# Reading a Nanobody Interface on a Phage Head-Tail Adaptor

The surface this binder covers is a patch of loops on the target. One stretch runs from Arg31 through Val35, Val36, Gly37 and Thr38 to Gly41; Ile63 with Val64, and Tyr87 through Ser90, complete it. The patch is mostly greasy or small, with Thr38 offering polar groups and Arg31 a positive charge.

The target is the head-tail adaptor of bacteriophage SPP1, from an uncultured Caudovirales phage; the chain shown may be only one domain of it. The binder is a nanobody, numbered here sequentially along its chain. Every structure and every outcome below is computed, not measured, and may be mistaken.

Target sequence: MAVSQSATITAANTFTTPIQIIGWYNVSISRPSGVVGTLGGTTATVQRSFDNGVTWLDLKQWIVTAEEYGFEPEGSLIRVGVKTAQYVLSVNVRIGHEGGMTK

Starting design, the first parent: DVQLVESGGGLVQPGGSLRLSCAYSGSIYIPKIVDWYRQAPGKERELVAGIIRSFLTGADSTNYADSVKGRFTISRDSAKNTVYLQMNSLKPEDTAVYYCNALVVVRGKEYLYWGQGTQVTVSS

Predicted starting complex, target first:
Amino acid sequence: MAVSQSATITAANTFTTPIQIIGWYNVSISRPSGVVGTLGGTTATVQRSFDNGVTWLDLKQWIVTAEEYGFEPEGSLIRVGVKTAQYVLSVNVRIGHEGGMTK
Amino acid sequence: DVQLVESGGGLVQPGGSLRLSCAYSGSIYIPKIVDWYRQAPGKERELVAGIIRSFLTGADSTNYADSVKGRFTISRDSAKNTVYLQMNSLKPEDTAVYYCNALVVVRGKEYLYWGQGTQVTVSS
């Protein structure tokens, strides 16, 4: 069964609820319209934490829509959202395990 | 230094037409993405239409907000370094400042640029 966290980000410094991931995961960055393009000035960021959410490290950022995969060999908390000072327009974000890889 | 200049805005009657232009200059790189956004007074800037170039095939793909499908057409004339937004069957709710937003990829890095905006007013 797939495990995921998603949100419509409508403010700066806002992220999905963290999920514990080891192995493959997917990331979806989309506009509320659902169409491919720029994020209208917003930057979306995937972050990881090795200390149960005390500190967060940036993994990758996007200024356009994206459908990507990542891999966490050690296991970590992962979240996706918009950092302080990087919000302009709302963005839909999703991160989670692929359905076939959750077991 | 990349510059985007919008033009073609103005006052038009309901049911009328306008063609907006987004001219880009200052780079040898063709923008991969050009989106048109609009912002009405007191409202958040919203996507209107976009055009995306596949650098693999050279083909463009287009997309539109539901509110403008069938009335607006986005196109690119690469020889003139210009993206157009043909707006037909204009309605008062189309009144807004229209902005172009371009993504340029330079040596694997993505850069966004905005134009200054052009006013479109649809009024009796």

In the parent's model, Ile33 and Asp35 of CDR1, Ile52 of CDR2, and Asn101, Leu103, Glu110 and Leu112 of CDR3 meet the target. Framework residues Tyr37, Glu44, Arg45, Leu47, Asn63 and Trp114 add contacts around them.

## 1. Positions 52, 103 and 112

Q: Should I expect leucine in place of Ile52, valine in place of Leu103 and tryptophan in place of Leu112 to leave predicted binding intact, or change it?

A: Change it, much for the worse, so the parent stays. In the parent, Ile52 packs on the target's Val36, Leu103 on Ile63 and Val64, and Leu112 on Thr38 and Ile63. The mutant has no placement the model trusts. Tryptophan's bulk may be too much where leucine fits, but the three substitutions cannot be separated.

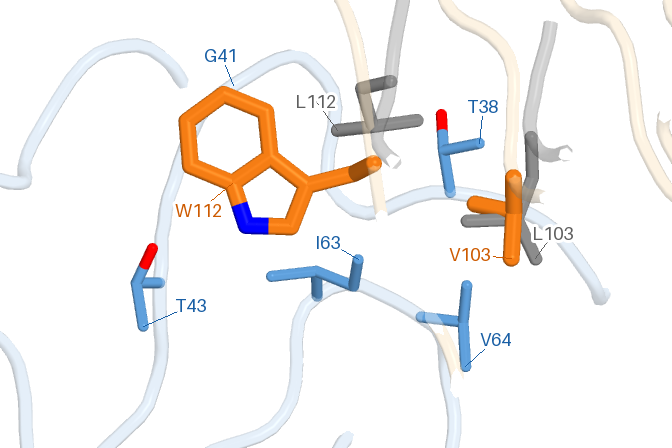
Tryptophan in place of Leu112 and valine in place of Leu103 (old side chains gray, new ones orange), near the target's Thr38, Ile63 and Val64 (blue). Each close-up shows one of several predicted models, with close polar atoms joined by dashes; the description keeps to bonds found in a majority of the models.

## 2. Positions 33, 52 and 112

Q: Do leucine in place of Ile33, glutamine in place of Ile52 and methionine in place of Leu112 weaken predicted binding?

A: Yes, they do, and heavily; the parent is kept. Ile33 packs on the target's Gly37, Thr38 and Val64, Ile52 on Val36, and Leu112 on Thr38 and Ile63. None of these contacts can be read reliably in the mutant. Polar glutamine is probably a poor partner for greasy Val36, though its share of the loss is unknown.

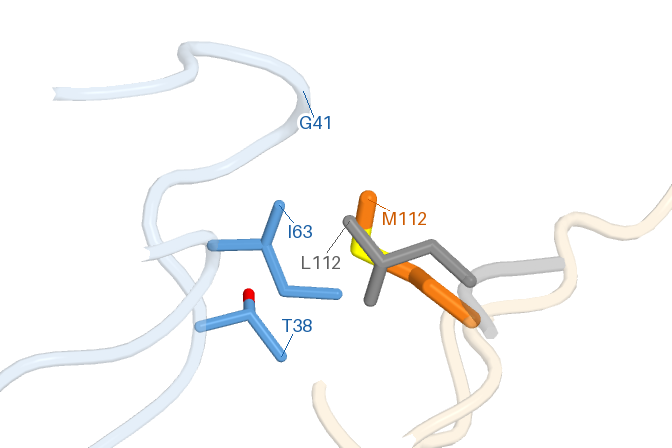
Methionine in place of Leu112, near the target's Thr38, Gly41 and Ile63.

## 3. Positions 33, 35 and 103

Q: Does the mutant with asparagine in place of Ile33, threonine in place of Asp35 and phenylalanine in place of Leu103 gain or lose predicted affinity compared with the parent?

A: It loses a great deal, and the parent remains. Asp35 forms a salt bridge with the target's Arg31 and hydrogen-bonds to Thr38, including its backbone. Threonine has no charge to offer Arg31, a likely part of the loss. The model finds no dependable pose, so the effects of the changes at 33 and 103 stay hidden.

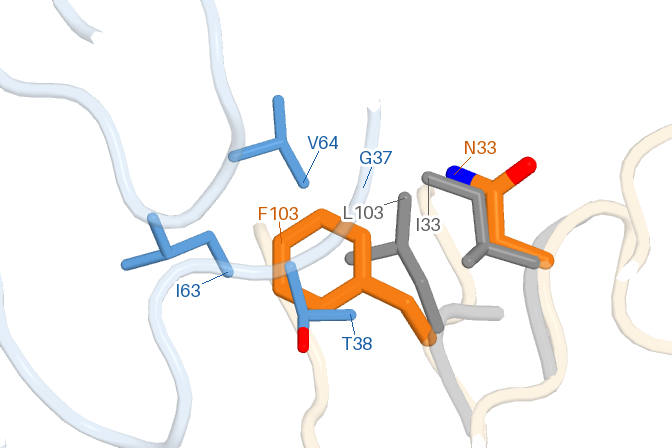
Asparagine in place of Ile33 and phenylalanine in place of Leu103, laid onto the parent's pose, near the target's Gly37, Thr38, Ile63 and Val64.

## 4. Positions 35 and 110

Q: Should I expect phenylalanine in place of Asp35 and aspartate in place of Glu110 to leave predicted binding intact, or change it?

A: Change it, and severely for the worse; the parent holds its place. Phenylalanine can supply neither the salt bridge to the target's Arg31 nor the side-chain hydrogen bonds to Thr38, which plausibly matters. Glu110 packs on Ile63, and aspartate is a shorter acid. With no settled pose, neither substitution can be blamed alone.

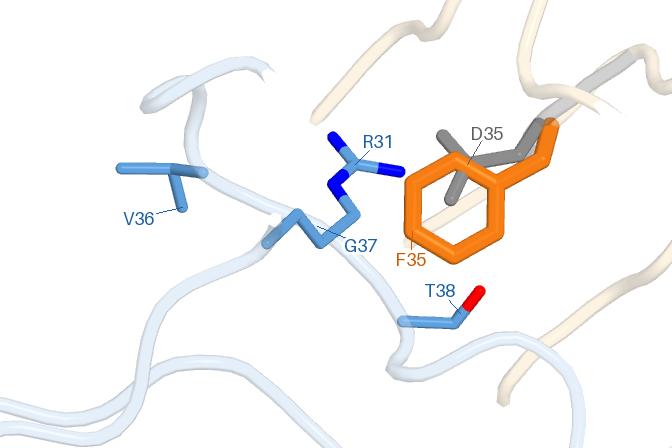
Phenylalanine in place of Asp35, laid onto the parent's pose, near the target's Arg31, Val36, Gly37 and Thr38.

## 5. Positions 28 and 110

Q: Do asparagine in place of Ile28 and proline in place of Glu110 weaken predicted binding?

A: No, they strengthen it, and this mutant becomes the parent. Residue 28, in CDR1, has no steady contact before or after. Residue 110 packs on the target's Ile63 both times, and an uncharged proline may suit that greasy neighbor better than glutamate. Elsewhere, Leu47's backbone gains a hydrogen bond to Ser33, while Asp35's salt bridge and Tyr37's hydrogen bond to Arg31 disappear, as does Asn63's packing on Val35. Which substitution helps is not isolated.

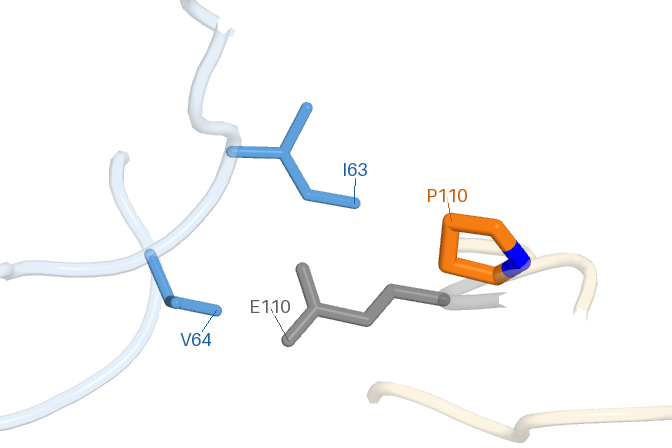
Proline in place of Glu110, near the target's Ile63 and Val64.

## 6. Positions 35, 52 and 101

Q: Does the mutant with arginine in place of Asp35, leucine in place of Ile52 and alanine in place of Asn101 gain or lose predicted affinity compared with the parent?

A: It loses affinity by a wide margin, so the parent stands. There, Asp35 and Asn101 both hydrogen-bond to the target's Thr38, while Ile52 only grazes Val36. Alanine's side chain cannot hydrogen-bond, and arginine reverses the charge at 35; either could contribute. The mutant's own contacts are too uncertain to say more.

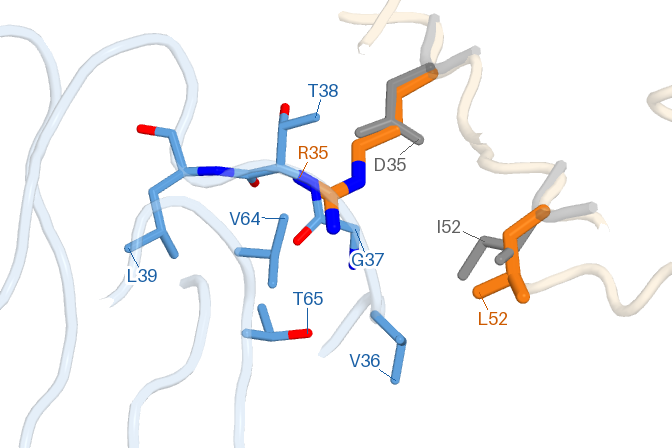
Arginine in place of Asp35 and leucine in place of Ile52, laid onto the parent's pose, near the target's Val36, Gly37, Thr38 and Val64.

## 7. Positions 110 and 112

Q: Should I expect leucine in place of Pro110 and tyrosine in place of Leu112 to leave predicted binding intact, or change it?

A: Change it, far for the worse; the parent is retained. Pro110 packs on the target's Ile63 and Leu112 on Thr38. Leucine is still greasy, so lost greasiness at 110 does not explain the result. Tyrosine is larger than leucine and carries a polar hydroxyl, which may not suit position 112, but the pose is too unsure to confirm it.

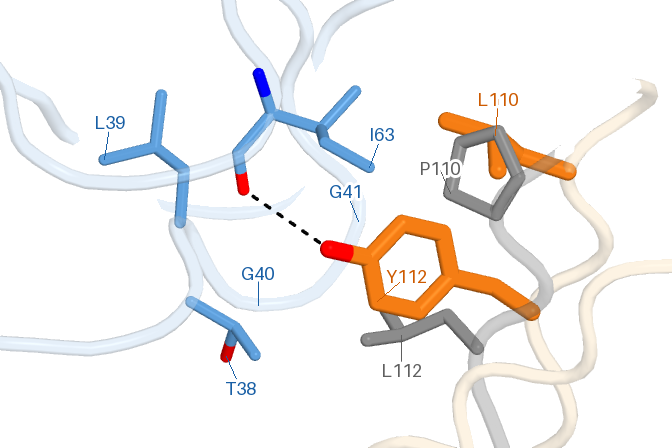
Tyrosine in place of Leu112 and leucine in place of Pro110, near the target's Thr38, Leu39, Gly40, Gly41 and Ile63.

## 8. Positions 33, 103 and 110

Q: Do methionine in place of Ile33, methionine in place of Leu103 and threonine in place of Pro110 weaken predicted binding?

A: Yes, they do, strongly, and the parent carries on. Here the contacts can be read. Residue 33 trades packing on the target's Thr38 for Gly37 and Val64. Residue 103 goes from light touches on Thr38, Ile63 and Val64 to packing on Val64, and residue 110 stays against Ile63. These contacts do not explain so large a loss.

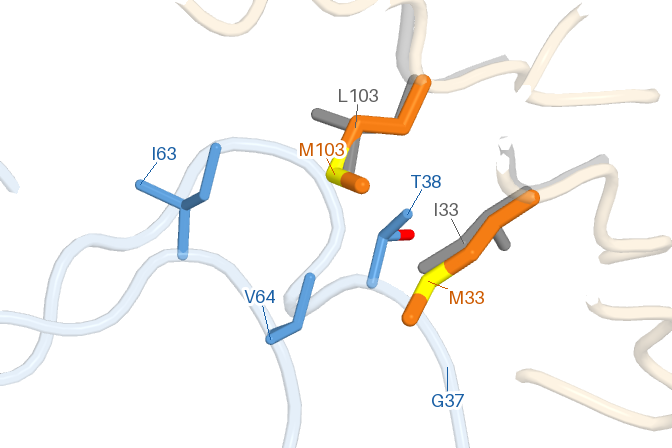
Methionine in place of both Ile33 and Leu103, near the target's Gly37, Thr38, Ile63 and Val64.

## 9. Positions 101 and 112

Q: Does the mutant with lysine in place of Asn101 and phenylalanine in place of Leu112 gain or lose predicted affinity compared with the parent?

A: It loses affinity, again by a large amount, and the parent is unchanged. Asn101 hydrogen-bonds to the target's Thr38, and Leu112 packs on the same residue. Lysine is longer and positively charged, perhaps a poor swap beside a neutral threonine. No trustworthy pose shows what either new side chain does.

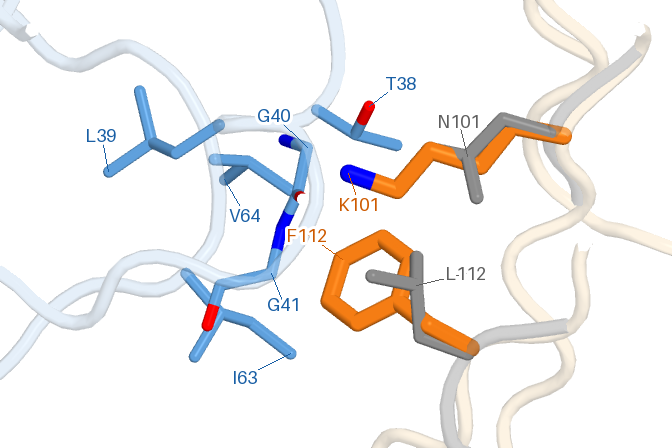
Phenylalanine in place of Leu112 and lysine in place of Asn101, laid onto the parent's pose, near the target's Thr38, Gly40, Ile63 and Val64.

## 10. Positions 33, 101 and 103

Q: Should I expect alanine in place of Ile33, isoleucine in place of Asn101 and proline in place of Leu103 to leave predicted binding intact, or change it?

A: Change it, sharply for the worse; the parent survives. Ile33 packs on the target's Thr38, Asn101 hydrogen-bonds to it, and Leu103 lightly touches Thr38, Ile63 and Val64. Isoleucine's side chain cannot make a hydrogen bond, one probable cost among three changes. The mutant's pose is unresolved.

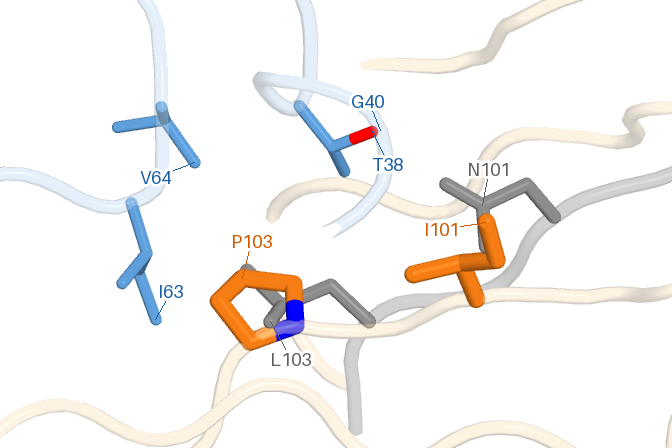
Proline in place of Leu103 and isoleucine in place of Asn101, near the target's Thr38, Gly40, Ile63 and Val64.

## 11. Positions 35, 101 and 112

Q: Do tyrosine in place of Asp35, tyrosine in place of Asn101 and phenylalanine in place of Leu112 weaken predicted binding?

A: Yes, they do, to a large degree, and the parent remains in use. All three original residues meet the target's Thr38: Asp35 and Asn101 by hydrogen bonds, Leu112 by packing. Three bulky aromatic rings probably crowd that small region. The model cannot place the mutant firmly, so the cost of each is unknown.

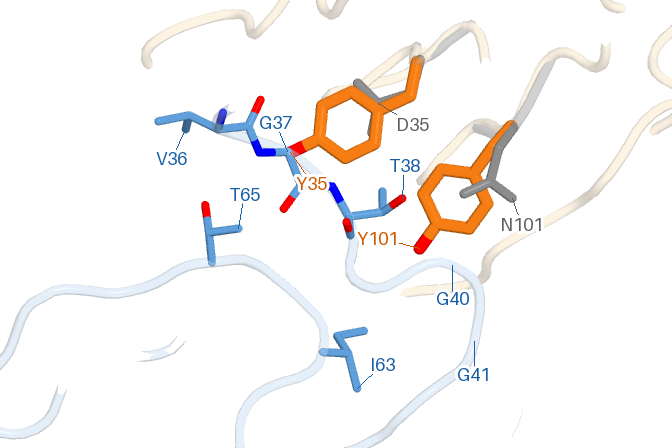
Tyrosine in place of both Asp35 and Asn101, laid onto the parent's pose, near the target's Gly37, Thr38, Gly40 and Ile63.

## 12. Positions 33, 35 and 52

Q: Does the mutant with glutamine in place of Ile33, threonine in place of Asp35 and tryptophan in place of Ile52 gain or lose predicted affinity compared with the parent?

A: It loses much of it, so the parent goes forward. Ile33 packs on the target's Thr38, Asp35 hydrogen-bonds to it, and Ile52 brushes Val36. Tryptophan is far bulkier than isoleucine and may not fit there. No reliable pose emerges to separate the three effects.

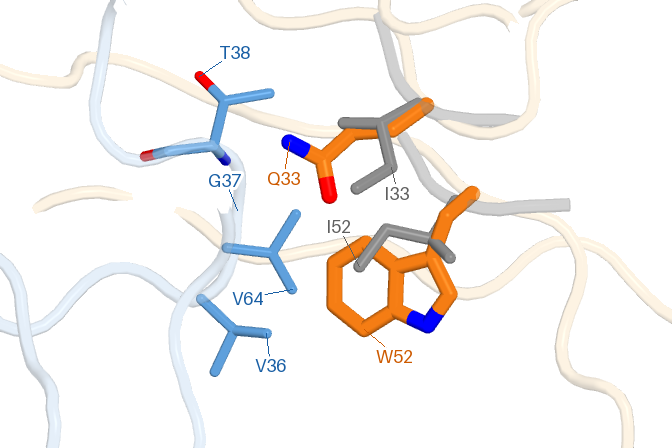
Glutamine in place of Ile33 and tryptophan in place of Ile52, laid onto the parent's pose, near the target's Val36, Gly37, Thr38 and Val64.

## 13. Positions 33 and 112

Q: Should I expect methionine in place of Ile33 and glutamine in place of Leu112 to leave predicted binding intact, or change it?

A: Change it, greatly for the worse; the parent is kept. Methionine packs on the target's Gly37 and Val64, where Ile33 packs on Thr38. Residue 112 still packs on Thr38, though polar glutamine may be less at home there than leucine. The surviving contacts leave the size of the loss unexplained.

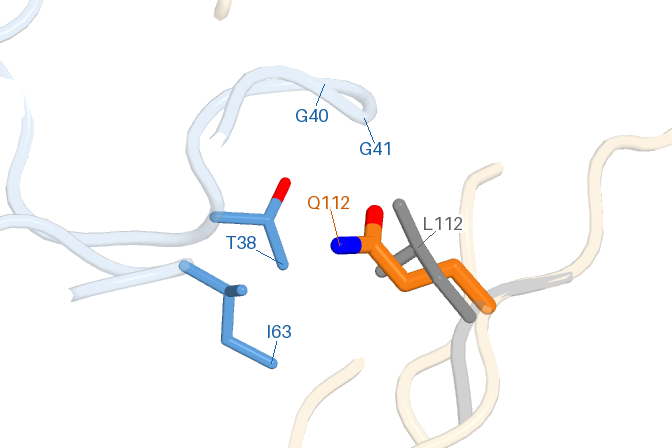
Glutamine in place of Leu112, near the target's Thr38, Gly40, Gly41 and Ile63.

## 14. Positions 33, 35 and 101

Q: Do serine in place of Ile33, proline in place of Asp35 and histidine in place of Asn101 weaken predicted binding?

A: Yes, they do, very considerably, and the parent stays put. Asp35 and Asn101 hydrogen-bond to the target's Thr38, and Ile33 packs on it. Proline's side chain cannot hydrogen-bond, so at least that link is likely lost. The uncertain pose hides the rest.

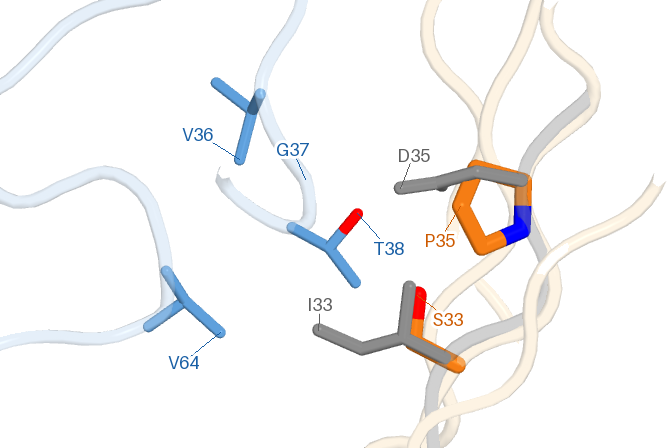
Proline in place of Asp35 and serine in place of Ile33, laid onto the parent's pose, near the target's Val36, Gly37, Thr38 and Val64.

## 15. Positions 33, 50 and 107

Q: Does the mutant with tyrosine in place of Ile33, alanine in place of Gly50 and glycine in place of Arg107 gain or lose predicted affinity compared with the parent?

A: It gains affinity and becomes the new parent. Tyr33 packs on the target's Gly37, Thr38 and Val64, where Ile33 reaches only Thr38; its broad ring may account for the wider contact. In CDR2, Ala50 now lightly touches Val35, Val36 and Gly37, and Ile52 packs on Val36. Asp35 adds packing on Thr38, and Asn63 hydrogen-bonds to Val36's backbone. Residue 107, in CDR3, has no steady contact either way. The gain belongs to the set.

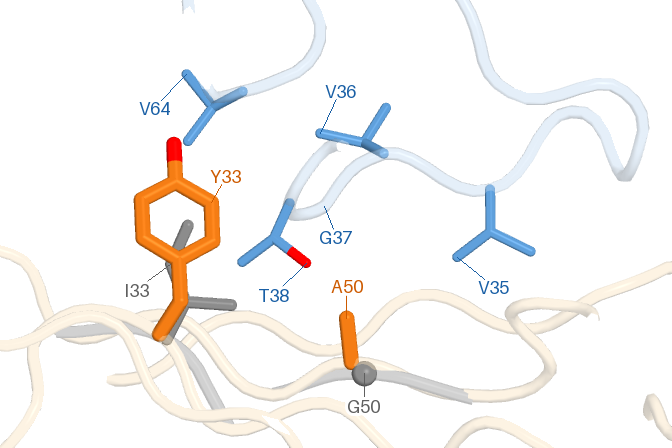
Tyrosine in place of Ile33 and alanine in place of Gly50, near the target's Val35, Val36, Gly37, Thr38 and Val64.

## 16. Positions 33 and 112

Q: Should I expect phenylalanine in place of Tyr33 and aspartate in place of Leu112 to leave predicted binding intact, or change it?

A: Change it, drastically for the worse, so the parent is not replaced. Phenylalanine keeps the ring but drops the hydroxyl. Aspartate puts a negative charge where a greasy leucine packs on the target's Thr38, and that is a plausible source of trouble. With no firm pose, the two cannot be told apart.

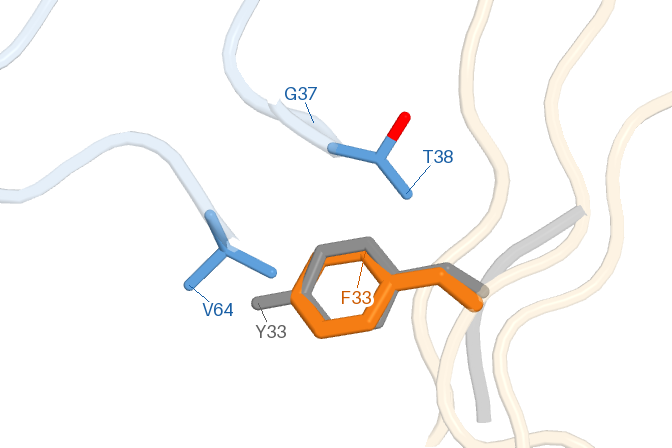
Phenylalanine in place of Tyr33, near the target's Gly37, Thr38 and Val64.

## The best design

The overall best is the mutant from section 15, carrying Asn28, Tyr33, Ala50, Gly107 and Pro110. It is predicted to bind far better than the starting design, and its modelled interface is confident.

Final design: DVQLVESGGGLVQPGGSLRLSCAYSGSNYIPKYVDWYRQAPGKERELVAAIIRSFLTGADSTNYADSVKGRFTISRDSAKNTVYLQMNSLKPEDTAVYYCNALVVVGGKPYLYWGQGTQVTVSS

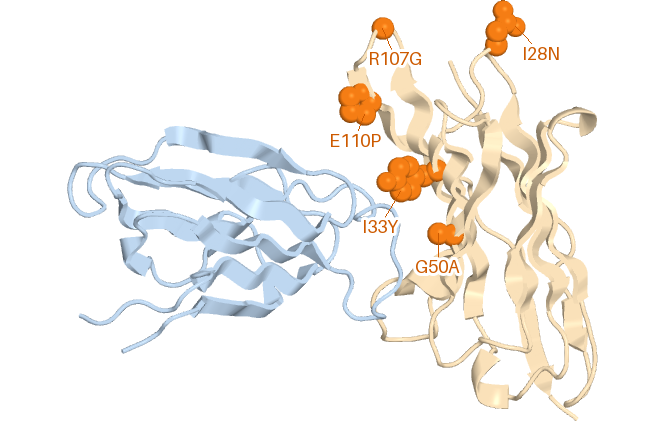
The whole final complex, with the target pale blue, the binder pale orange and the side chains that differ from the start shown as orange spheres.

## What this target wants from a binder

The predictions favor a binder that gathers around the target's Thr38. At position 33 they favor tyrosine, packing on Gly37, Thr38 and Val64; every other replacement there sits in a losing mutant, always with company. Positions 35 and 101 look best as aspartate and asparagine, both hydrogen-bonding to Thr38. Asp35's salt bridge with Arg31 seems dispensable, since the first improved design lacks it.

Keep leucine at 112, against Thr38: larger, polar and charged replacements all appear in losing mutants. Leucine at 103, near Ile63, and isoleucine at 52, against Val36, also look worth keeping, though no substitution there is tested alone. Proline at 110 is favored beside Ile63, with the same caution.

Around this center, keep the framework contacts, which no mutant changes directly: Tyr37 with Thr38, Gly40 and Leu89; Glu44 with Tyr87, Leu89 and Ser90; Arg45 with Leu89; Leu47 with Arg31, Val35 and Gly37; Asn63 with Val36; and Trp114 with Gly40. Above all, avoid changing several residues around Thr38 at once.